Biochemist: A site built largely of β-strands poses a chemical problem: a binder must replace the water around polar backbone groups while also fitting the side chains between them. Our target is a DUF3992 domain-containing protein from Chengkuizengella, possibly just one domain of it.

The target sequence is: MSKYYVAPWKRESIKDCKDKEISVSCDCCPVEIDTVSPGFDLACGDSFNIFNSNMGVTIIGEITLEADSECGLNVIVTANEVNTPLEIPPSNDMSTPNILSIAFKCVTNIRVECTGTGNGCIGSADFSIIERCITNGKVLK

The starting design, an 82-residue minibinder, is: MLEELLKIFNEEGSAELEVKTPSGERFLAYAEREGKYFEVLLFKIDDEGNLYPDLSFMFRYKRDAVKLAIKLYRVYSKYPSQ

Structure prediction before any mutation:
Amino acid sequence: MSKYYVAPWKRESIKDCKDKEISVSCDCCPVEIDTVSPGFDLACGDSFNIFNSNMGVTIIGEITLEADSECGLNVIVTANEVNTPLEIPPSNDMSTPNILSIAFKCVTNIRVECTGTGNGCIGSADFSIIERCITNGKVLK
Amino acid sequence: MLEELLKIFNEEGSAELEVKTPSGERFLAYAEREGKYFEVLLFKIDDEGNLYPDLSFMFRYKRDAVKLAIKLYRVYSKYPSQ
């Protein structure tokens, strides 16, 4: 048996579940993950979400825009329902990558957008996921 | 474990690892191709088998995506947060 998992035959389609907006309440669930390296190779004008979390997590790390990128990178960190726009400019000399350091609590999304003209945005992140942010979906009154 | 999951990914287009925490909570670490990228998702599985998305990451390389799915499996197999 080389398979590590066989999904239950009645389980929902995974693709149908990717975009569900259902709060996951798991106060005791571990999430500490050392070193996650998502990456991107975007044409100028393109964007995508490099990270998403329904409950929010603390993230510490860096995003590197490689030196042969001719477009700049907008980085939008969504934490506590607040969007923080950050920017990584393209390299001035095409030999030195530019790096953005981040540290945010309760991050639910990190989006990267490649802006400008020319040869796109190539790079990667190096994240540590530290802990869940426990909001428990309470309704503010 | 990595080479086996990479073989499954190459054959099926995805890799799945179900894990049960020591406290009995169920999760699914799932990796798939998403265009020219590779996406890894962590789902919570409820008692009825319904999947609820928790975390997701986008990777340039298949091997890195599958490595994260394995890491998620290992992390969730060995400790409760309490």

Structural biologist: Every structure and outcome here is a computed prediction, and none is measured.

Biochemist: If E34V, E39R and L42Y are the only differences from the starting binder, does binding remain the same?

Structural biologist: No, it is predicted to fall sharply, so the starting design remains the incumbent, our best so far. Binder Glu34 in strand 2 and Glu39 in strand 3 form salt bridges with target Lys18, while binder Leu42 only grazes target Arg132. The mutant has no reliable pose. Removing one negative charge and reversing the other beside a lysine is a plausible cause, but the substitutions cannot be judged separately.

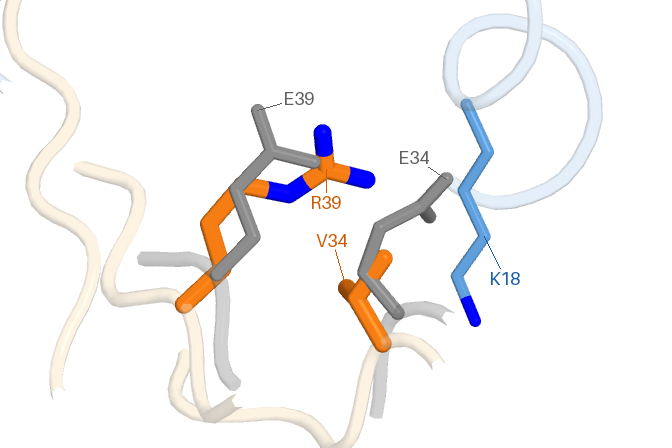
E39R and E34V near target Lys18, with old side chains gray, new ones orange and target residues blue. In every panel, a dashed line is a polar contact in that particular model; some don't hold up in repeat predictions, and the text doesn't count them.

Biochemist: Could you say whether P53D is favourable for binding?

Structural biologist: It is predicted to be strongly unfavourable. Binder Pro53, in strand 4, rests against target Cys17, Lys18 and Lys20, and its backbone hydrogen-bonds to target Asn54. With aspartate, no convincing complex emerges. A charged, more flexible residue probably cannot replace the ring's nonpolar surface and backbone restraint.

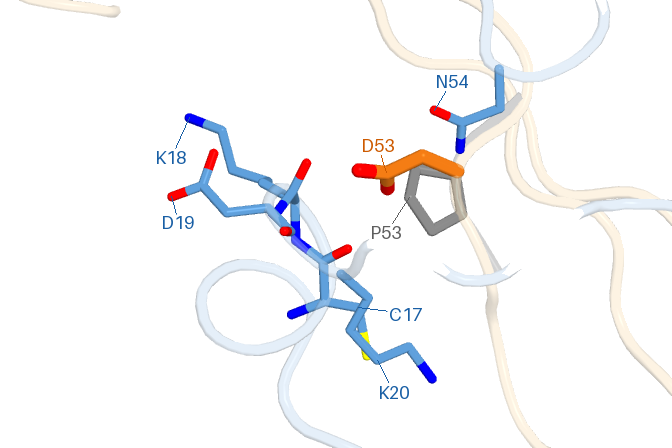
P53D laid onto the earlier pose, with target Cys17, Lys18, Lys20 and Asn54.

Biochemist: Is the F59G mutant an improvement over the incumbent?

Structural biologist: No, it is modelled as a large step backward. Binder Phe59, also in strand 4, covers target Val36, Ser37 and Pro38, and the mutant cannot be placed with confidence. Glycine removes the whole side chain, which likely uncovers that patch and may loosen the strand.

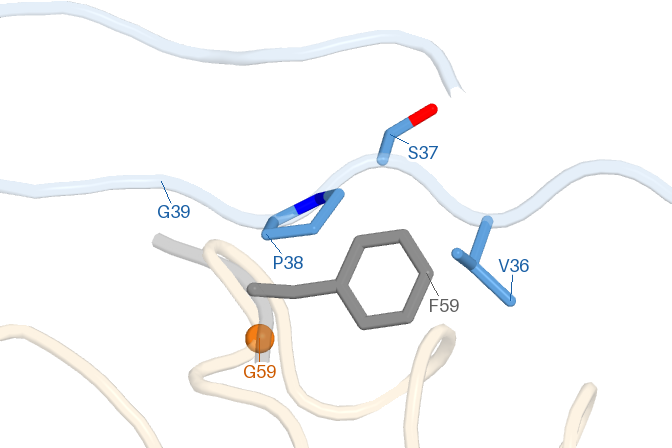
F59G beside target Val36, Ser37, Pro38 and Gly39.

Biochemist: With E16M as the only difference, does binding stay the same?

Structural biologist: No, it is predicted to increase, and this mutant becomes the incumbent. Binder Glu16, in strand 1, only brushes the target's N-terminal region, whereas Met16 settles against target Trp9, Arg11 and Ile14. A flexible nonpolar chain presumably suits the indole and isoleucine better than a carboxylate does. Binder Glu12 and Ser14 also gain contact with target Arg11.

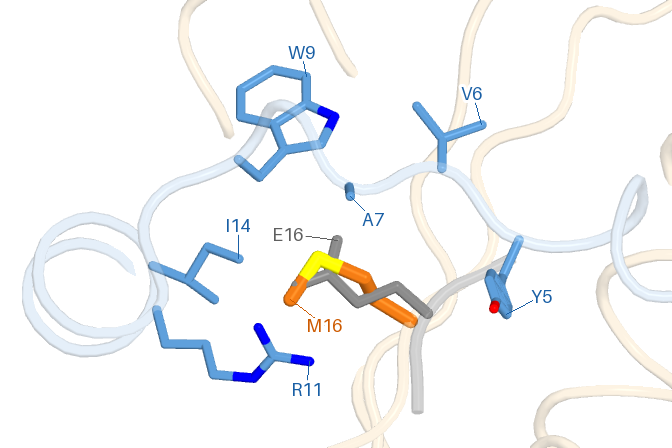
E16M among target Tyr5, Trp9, Arg11 and Ile14.

Biochemist: Are E4A, L17V and Y79F favourable together?

Structural biologist: No, the prediction is unfavourable. Binder Glu4 in helix 1 and Leu17 in strand 1 lie against target Tyr5 and Tyr4 respectively, and their shorter replacements hardly reach the target. Binder loop residue Tyr79 hydrogen-bonds to the backbone of target Cys28 and Cys29, while Phe79, lacking the hydroxyl, keeps no lasting contact. Any of these losses could contribute.

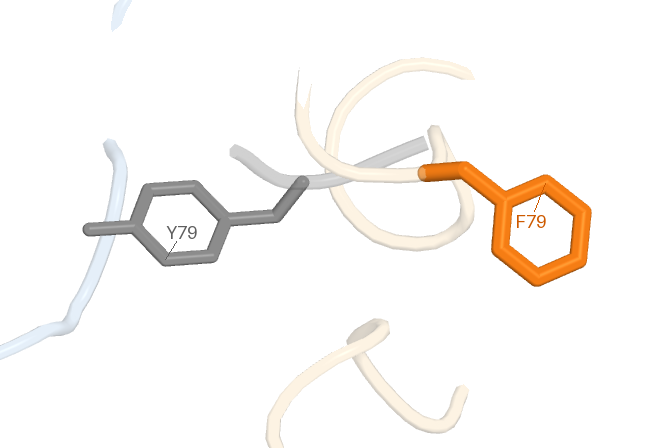
Y79F with the old binder laid onto the new pose and no target residue close enough to draw.

Biochemist: Does F59R improve on the incumbent?

Structural biologist: No, it is predicted to be much worse. The binder gives up the ring that covers target Val36, Ser37 and Pro38, and no trustworthy pose remains. Since arginine fails as glycine does, bulk alone seems insufficient, and the patch probably needs a nonpolar face.

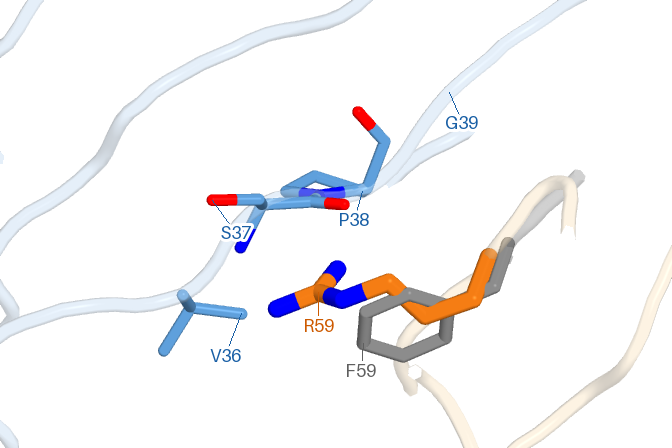
F59R laid onto the earlier pose, with target Val36, Ser37 and Pro38.

Biochemist: If Y37H is the only change, is binding unaltered?

Structural biologist: No, predicted binding rises greatly, and His37 joins Met16 in the incumbent. At this strand 3 position, either ring lies against target Phe40, Asp41 and Phe48 and hydrogen-bonds to the Asp41 backbone. Elsewhere, binder Asp54 gains a backbone hydrogen bond to target Ser53, while contacts with the target's N-terminal region reshuffle. The smaller imidazole may fit with better geometry, but the contacts do not explain so large a gain.

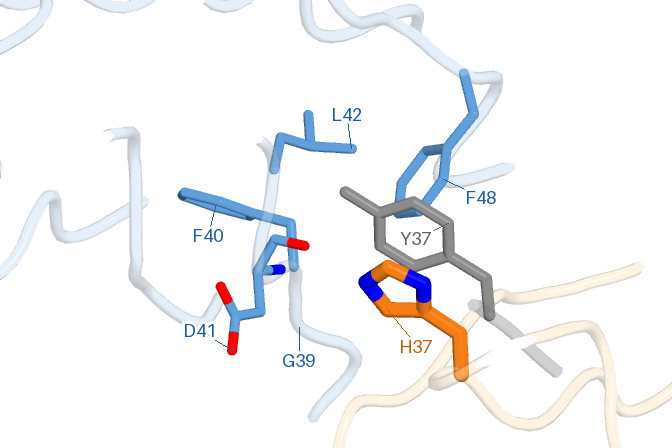
Y37H beside target Phe40, Asp41 and Phe48.

Biochemist: Is H37V a favourable change?

Structural biologist: No, it is computed to be highly unfavourable. Binder His37 offers a flat ring to target Phe40 and Phe48 and a hydrogen bond to the backbone of target Asp41. Short, branched valine can offer neither, which may be why the mutant has no dependable pose.

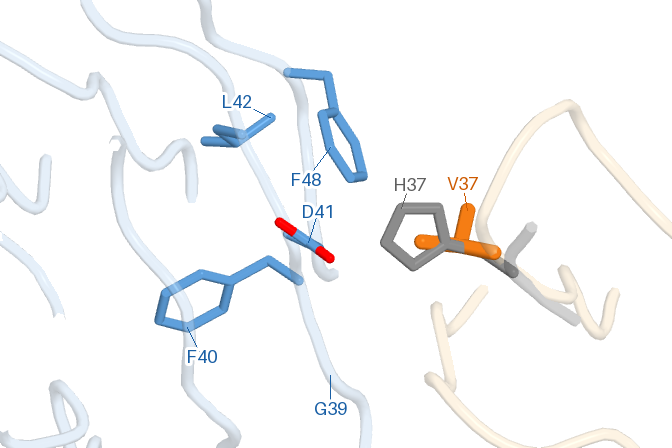
H37V beside target Phe40, Asp41 and Phe48.

Biochemist: Is the L68H mutant better than the incumbent?

Structural biologist: No, it is a large predicted setback. Binder Leu68, in helix 2, touches target Val36, and so does histidine. However, binder Phe57 loses contact with target Pro38, and binder Lys71 loses its hydrogen bond to the backbone of target Asp34. A polar ring seems to fit this nonpolar spot poorly and disturb its neighbours.

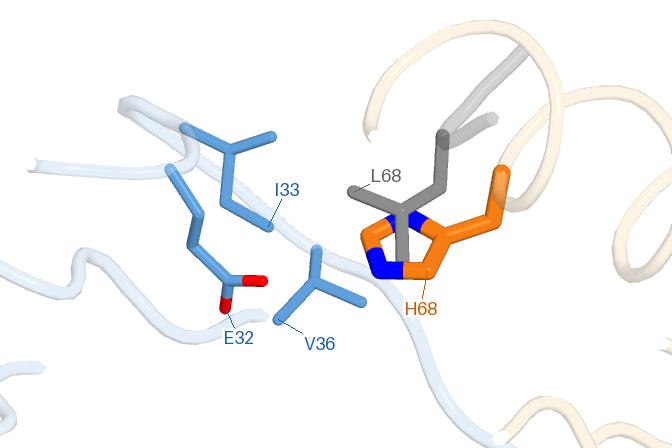
L68H near target Glu32, Ile33 and Val36.

Biochemist: Does binding remain the same with E12M, K44Q and M58L?

Structural biologist: No, it is expected to drop steeply. Binder positions 12, in helix 1, and 44, in strand 3, go from no persistent contact to glancing ones. In strand 4, Leu58 keeps Met58's backbone hydrogen bonds with target Gly39 and Ile50 and its packing against target Phe48 and Ile50. Binder Lys36 loses its salt bridge to target Asp41, but the contacts neither account well for the drop nor single out a substitution.

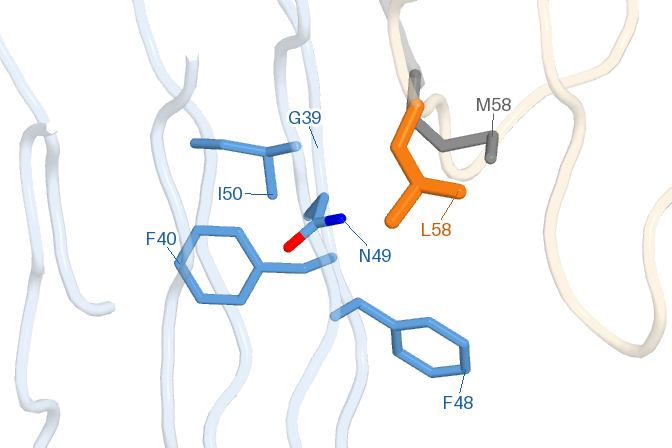
M58L with target Gly39, Phe48 and Ile50.

Biochemist: Could you say whether D54Q is favourable?

Structural biologist: It is predicted to be neutral, so the incumbent stays. Binder Asp54, in strand 4, forms a salt bridge with target Arg132. Glutamine gives that up but keeps the backbone hydrogen bonds to target Ser53 and Asn54, while binder Tyr76 switches its hydrogen bond from target Arg132 to Glu131. The backbone appears to matter more here than the charge.

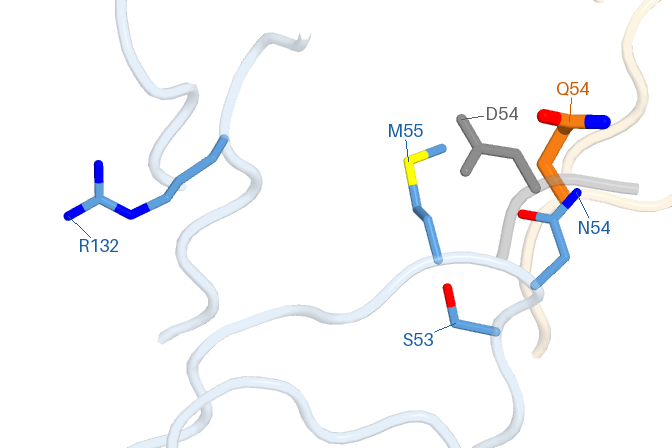
D54Q with target Ser53, Asn54 and Arg132.

Biochemist: Is the Q82N mutant an improvement?

Structural biologist: No, it is modelled as on par, and is not adopted. The binder's last residue has no stable hold on the target as either glutamine or asparagine, so shortening this amide probably changes little.

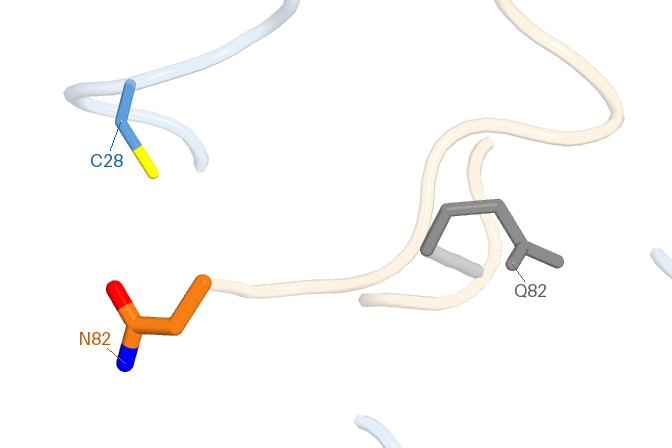
Q82N near target Cys28, with the old binder laid onto the new pose.

Biochemist: With M1R alone, does binding remain the same?

Structural biologist: Yes, predicted binding is about the same, and the incumbent stands. Neither methionine nor arginine at the binder's N-terminus engages the target consistently, so the added charge apparently finds no partner.

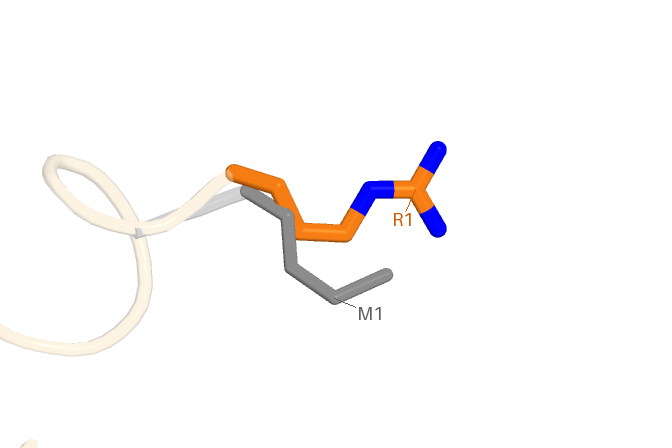
M1R with the old binder laid onto the new pose and no target residue close enough to draw.

Biochemist: Is the combination of N50Y, D54Q and Q82N favourable?

Structural biologist: Yes, the prediction is favourable, and all three enter the incumbent. In binder strand 4, Asn50 has no regular partner, but Tyr50 lies against target Tyr5. Binder Gln54 keeps its backbone bonds without the salt bridge, and Asn82 skims target Met55. The pose shifts, bringing binder Tyr30, Phe43 and Leu51 against target Met1. Since D54Q and Q82N are each neutral alone, the aromatic pairing is the likeliest source of the gain.

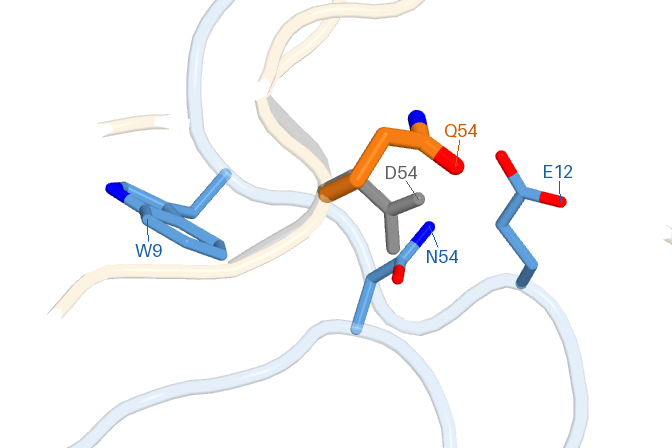
D54Q with target Trp9, Glu12 and Asn54, the old binder laid onto the new pose.

Biochemist: Is the Y50N mutant an improvement over this incumbent?

Structural biologist: No, it is a predicted step backward. Restoring asparagine removes the contact with target Tyr5. Binder Leu51 also loses its backbone pairing with target Tyr5 and its contact with Val6, and binder Pro53 parts from target Pro8. This reversal isolates Tyr50's contribution and suggests that its ring helps hold the target's N-terminal segment alongside strand 4.

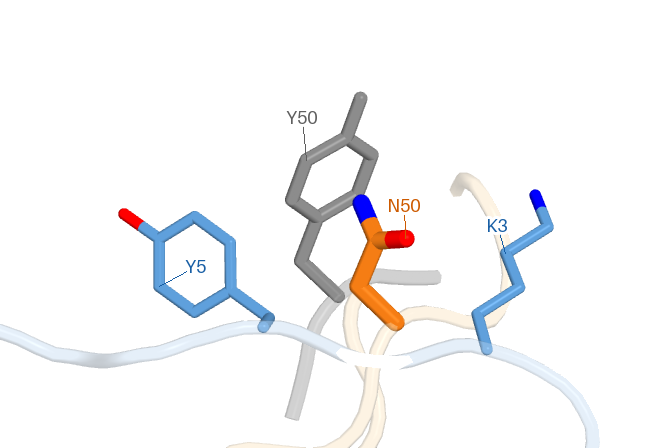
Y50N near target Lys3 and Tyr5.

Biochemist: If H37L is the only difference, does binding hold steady?

Structural biologist: No, it is computed to decrease greatly. Binder His37 sits against target Phe40, Asp41 and Phe48, whereas leucine yields no credible pose. With valine also failing, hydrophobicity seems not to be enough. Histidine and tyrosine share a flat ring and a hydrogen-bonding group, and either feature, or both, may be needed.

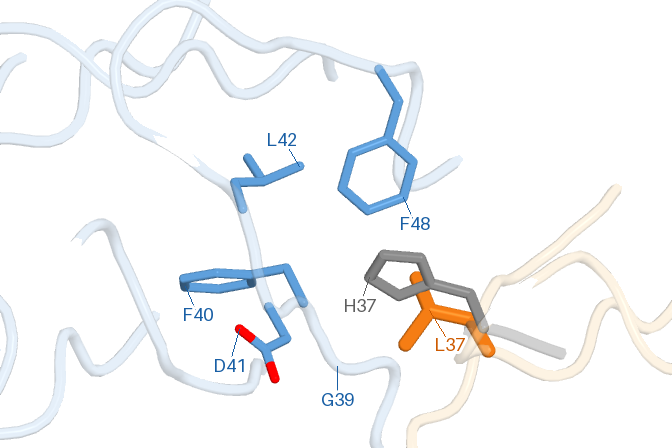
H37L beside target Phe40, Asp41 and Phe48.

Biochemist: Would you call L41A favourable?

Structural biologist: No, it is predicted to be unfavourable. Binder Leu41, in strand 3, makes only light contact with target Trp9, and alanine loses even that. So small a loss hardly explains the result, though leucine may also support the binder's own sheet.

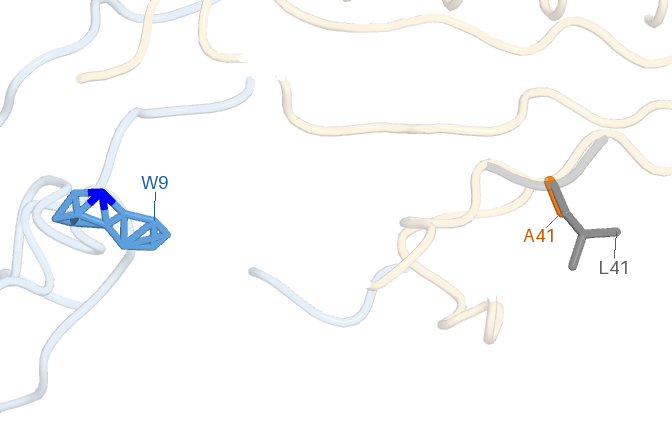
L41A near target Trp9.

Biochemist: Does the mutant with Y30W, K36E and F57L improve on the incumbent?

Structural biologist: No, it is modelled as far worse. The pose shifts, and binder position 30, in strand 2, trades target Met1 for Arg11 and Ile14. The salt bridge from binder loop residue Lys36 to target Asp41 disappears, and glutamate may be repelled there. In strand 4, Leu57 still touches target Phe51 and Ile129 but lacks Phe57's reach to target Val36, Pro38 and Phe127. The blame cannot be divided among these changes.

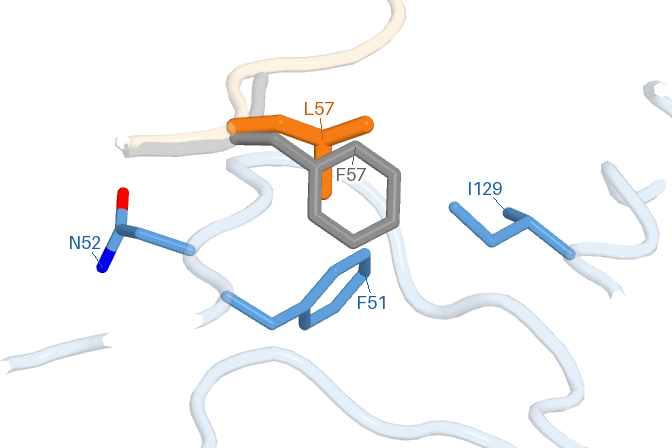
F57L with target Phe51, Asn52 and Ile129, the old binder laid onto the new pose.

Biochemist: With Y30L, F38Y and K71Q, does binding remain the same?

Structural biologist: No, it is predicted to decrease. Binder Leu30 preserves the contact with target Met1, and position 38, in strand 3, has no lasting target contact either way. In helix 2, Gln71 keeps Lys71's contact with target Ile33 and its hydrogen bond to the Asp34 backbone, but loses the one to target Thr35. Binder Val75 also leaves target Ile33. A looser grip by this helix is plausible, although K71Q is not examined alone.

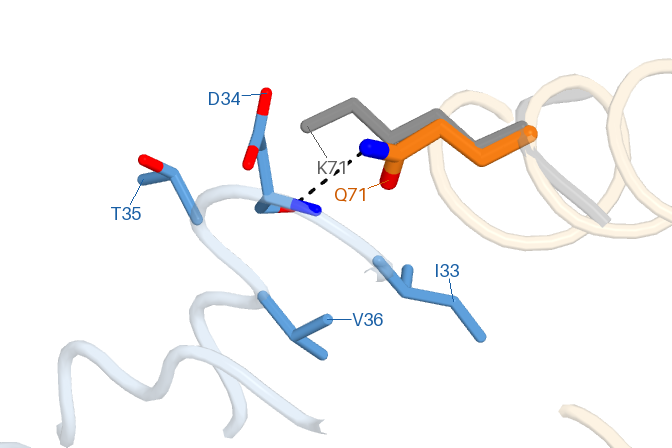
K71Q with target Ile33, Asp34 and Thr35.

Biochemist: Which design is best overall?

Structural biologist: The one carrying E16M, Y37H, N50Y, D54Q and Q82N. It is predicted to bind far better than the start, and its interface is modelled with confidence.

Its sequence is: MLEELLKIFNEEGSAMLEVKTPSGERFLAYAEREGKHFEVLLFKIDDEGYLYPQLSFMFRYKRDAVKLAIKLYRVYSKYPSN

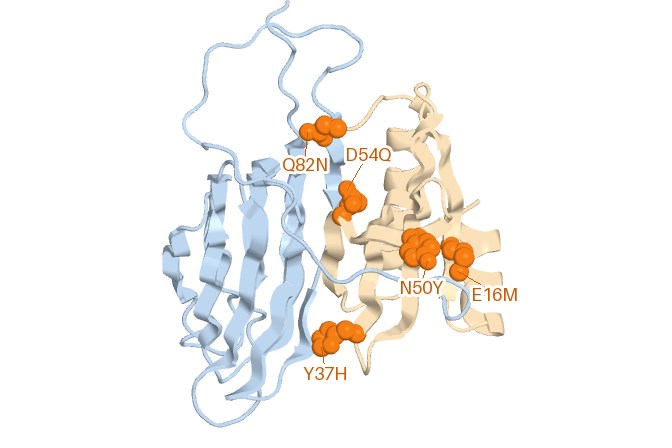
The final complex, with the target pale blue, the binder pale orange and side chains that differ from the start as orange spheres.

Biochemist: What does this target want from a binder?

Structural biologist: The predictions favour a binder strand 4 that pairs its backbone with target Tyr5, Ala7, Gly39, Ile50, Asn52 and Asn54. Along that strand, they favour an aromatic Tyr50, a rigid Pro53 and a nonpolar ring at Phe59. Off the strand, binder position 37 does best with histidine, a compact ring that can hydrogen-bond, and leucines are preferred at 41 and 68. Binder Met16 helps when introduced, although it has no firm target contact in the final pose. Binder Lys36, Phe57, Met58 and Lys71 also look worth keeping, on the weaker evidence of their contacts and of combined substitutions.

The predictions argue against aliphatic residues at binder position 37, charge at 53 or 59, a polar ring at 68, and trimming the side chains at 41 or 59. Binder positions 1, 54 and 82 tolerate the substitutions tried, with position 54 keeping its backbone hydrogen bonds to the target.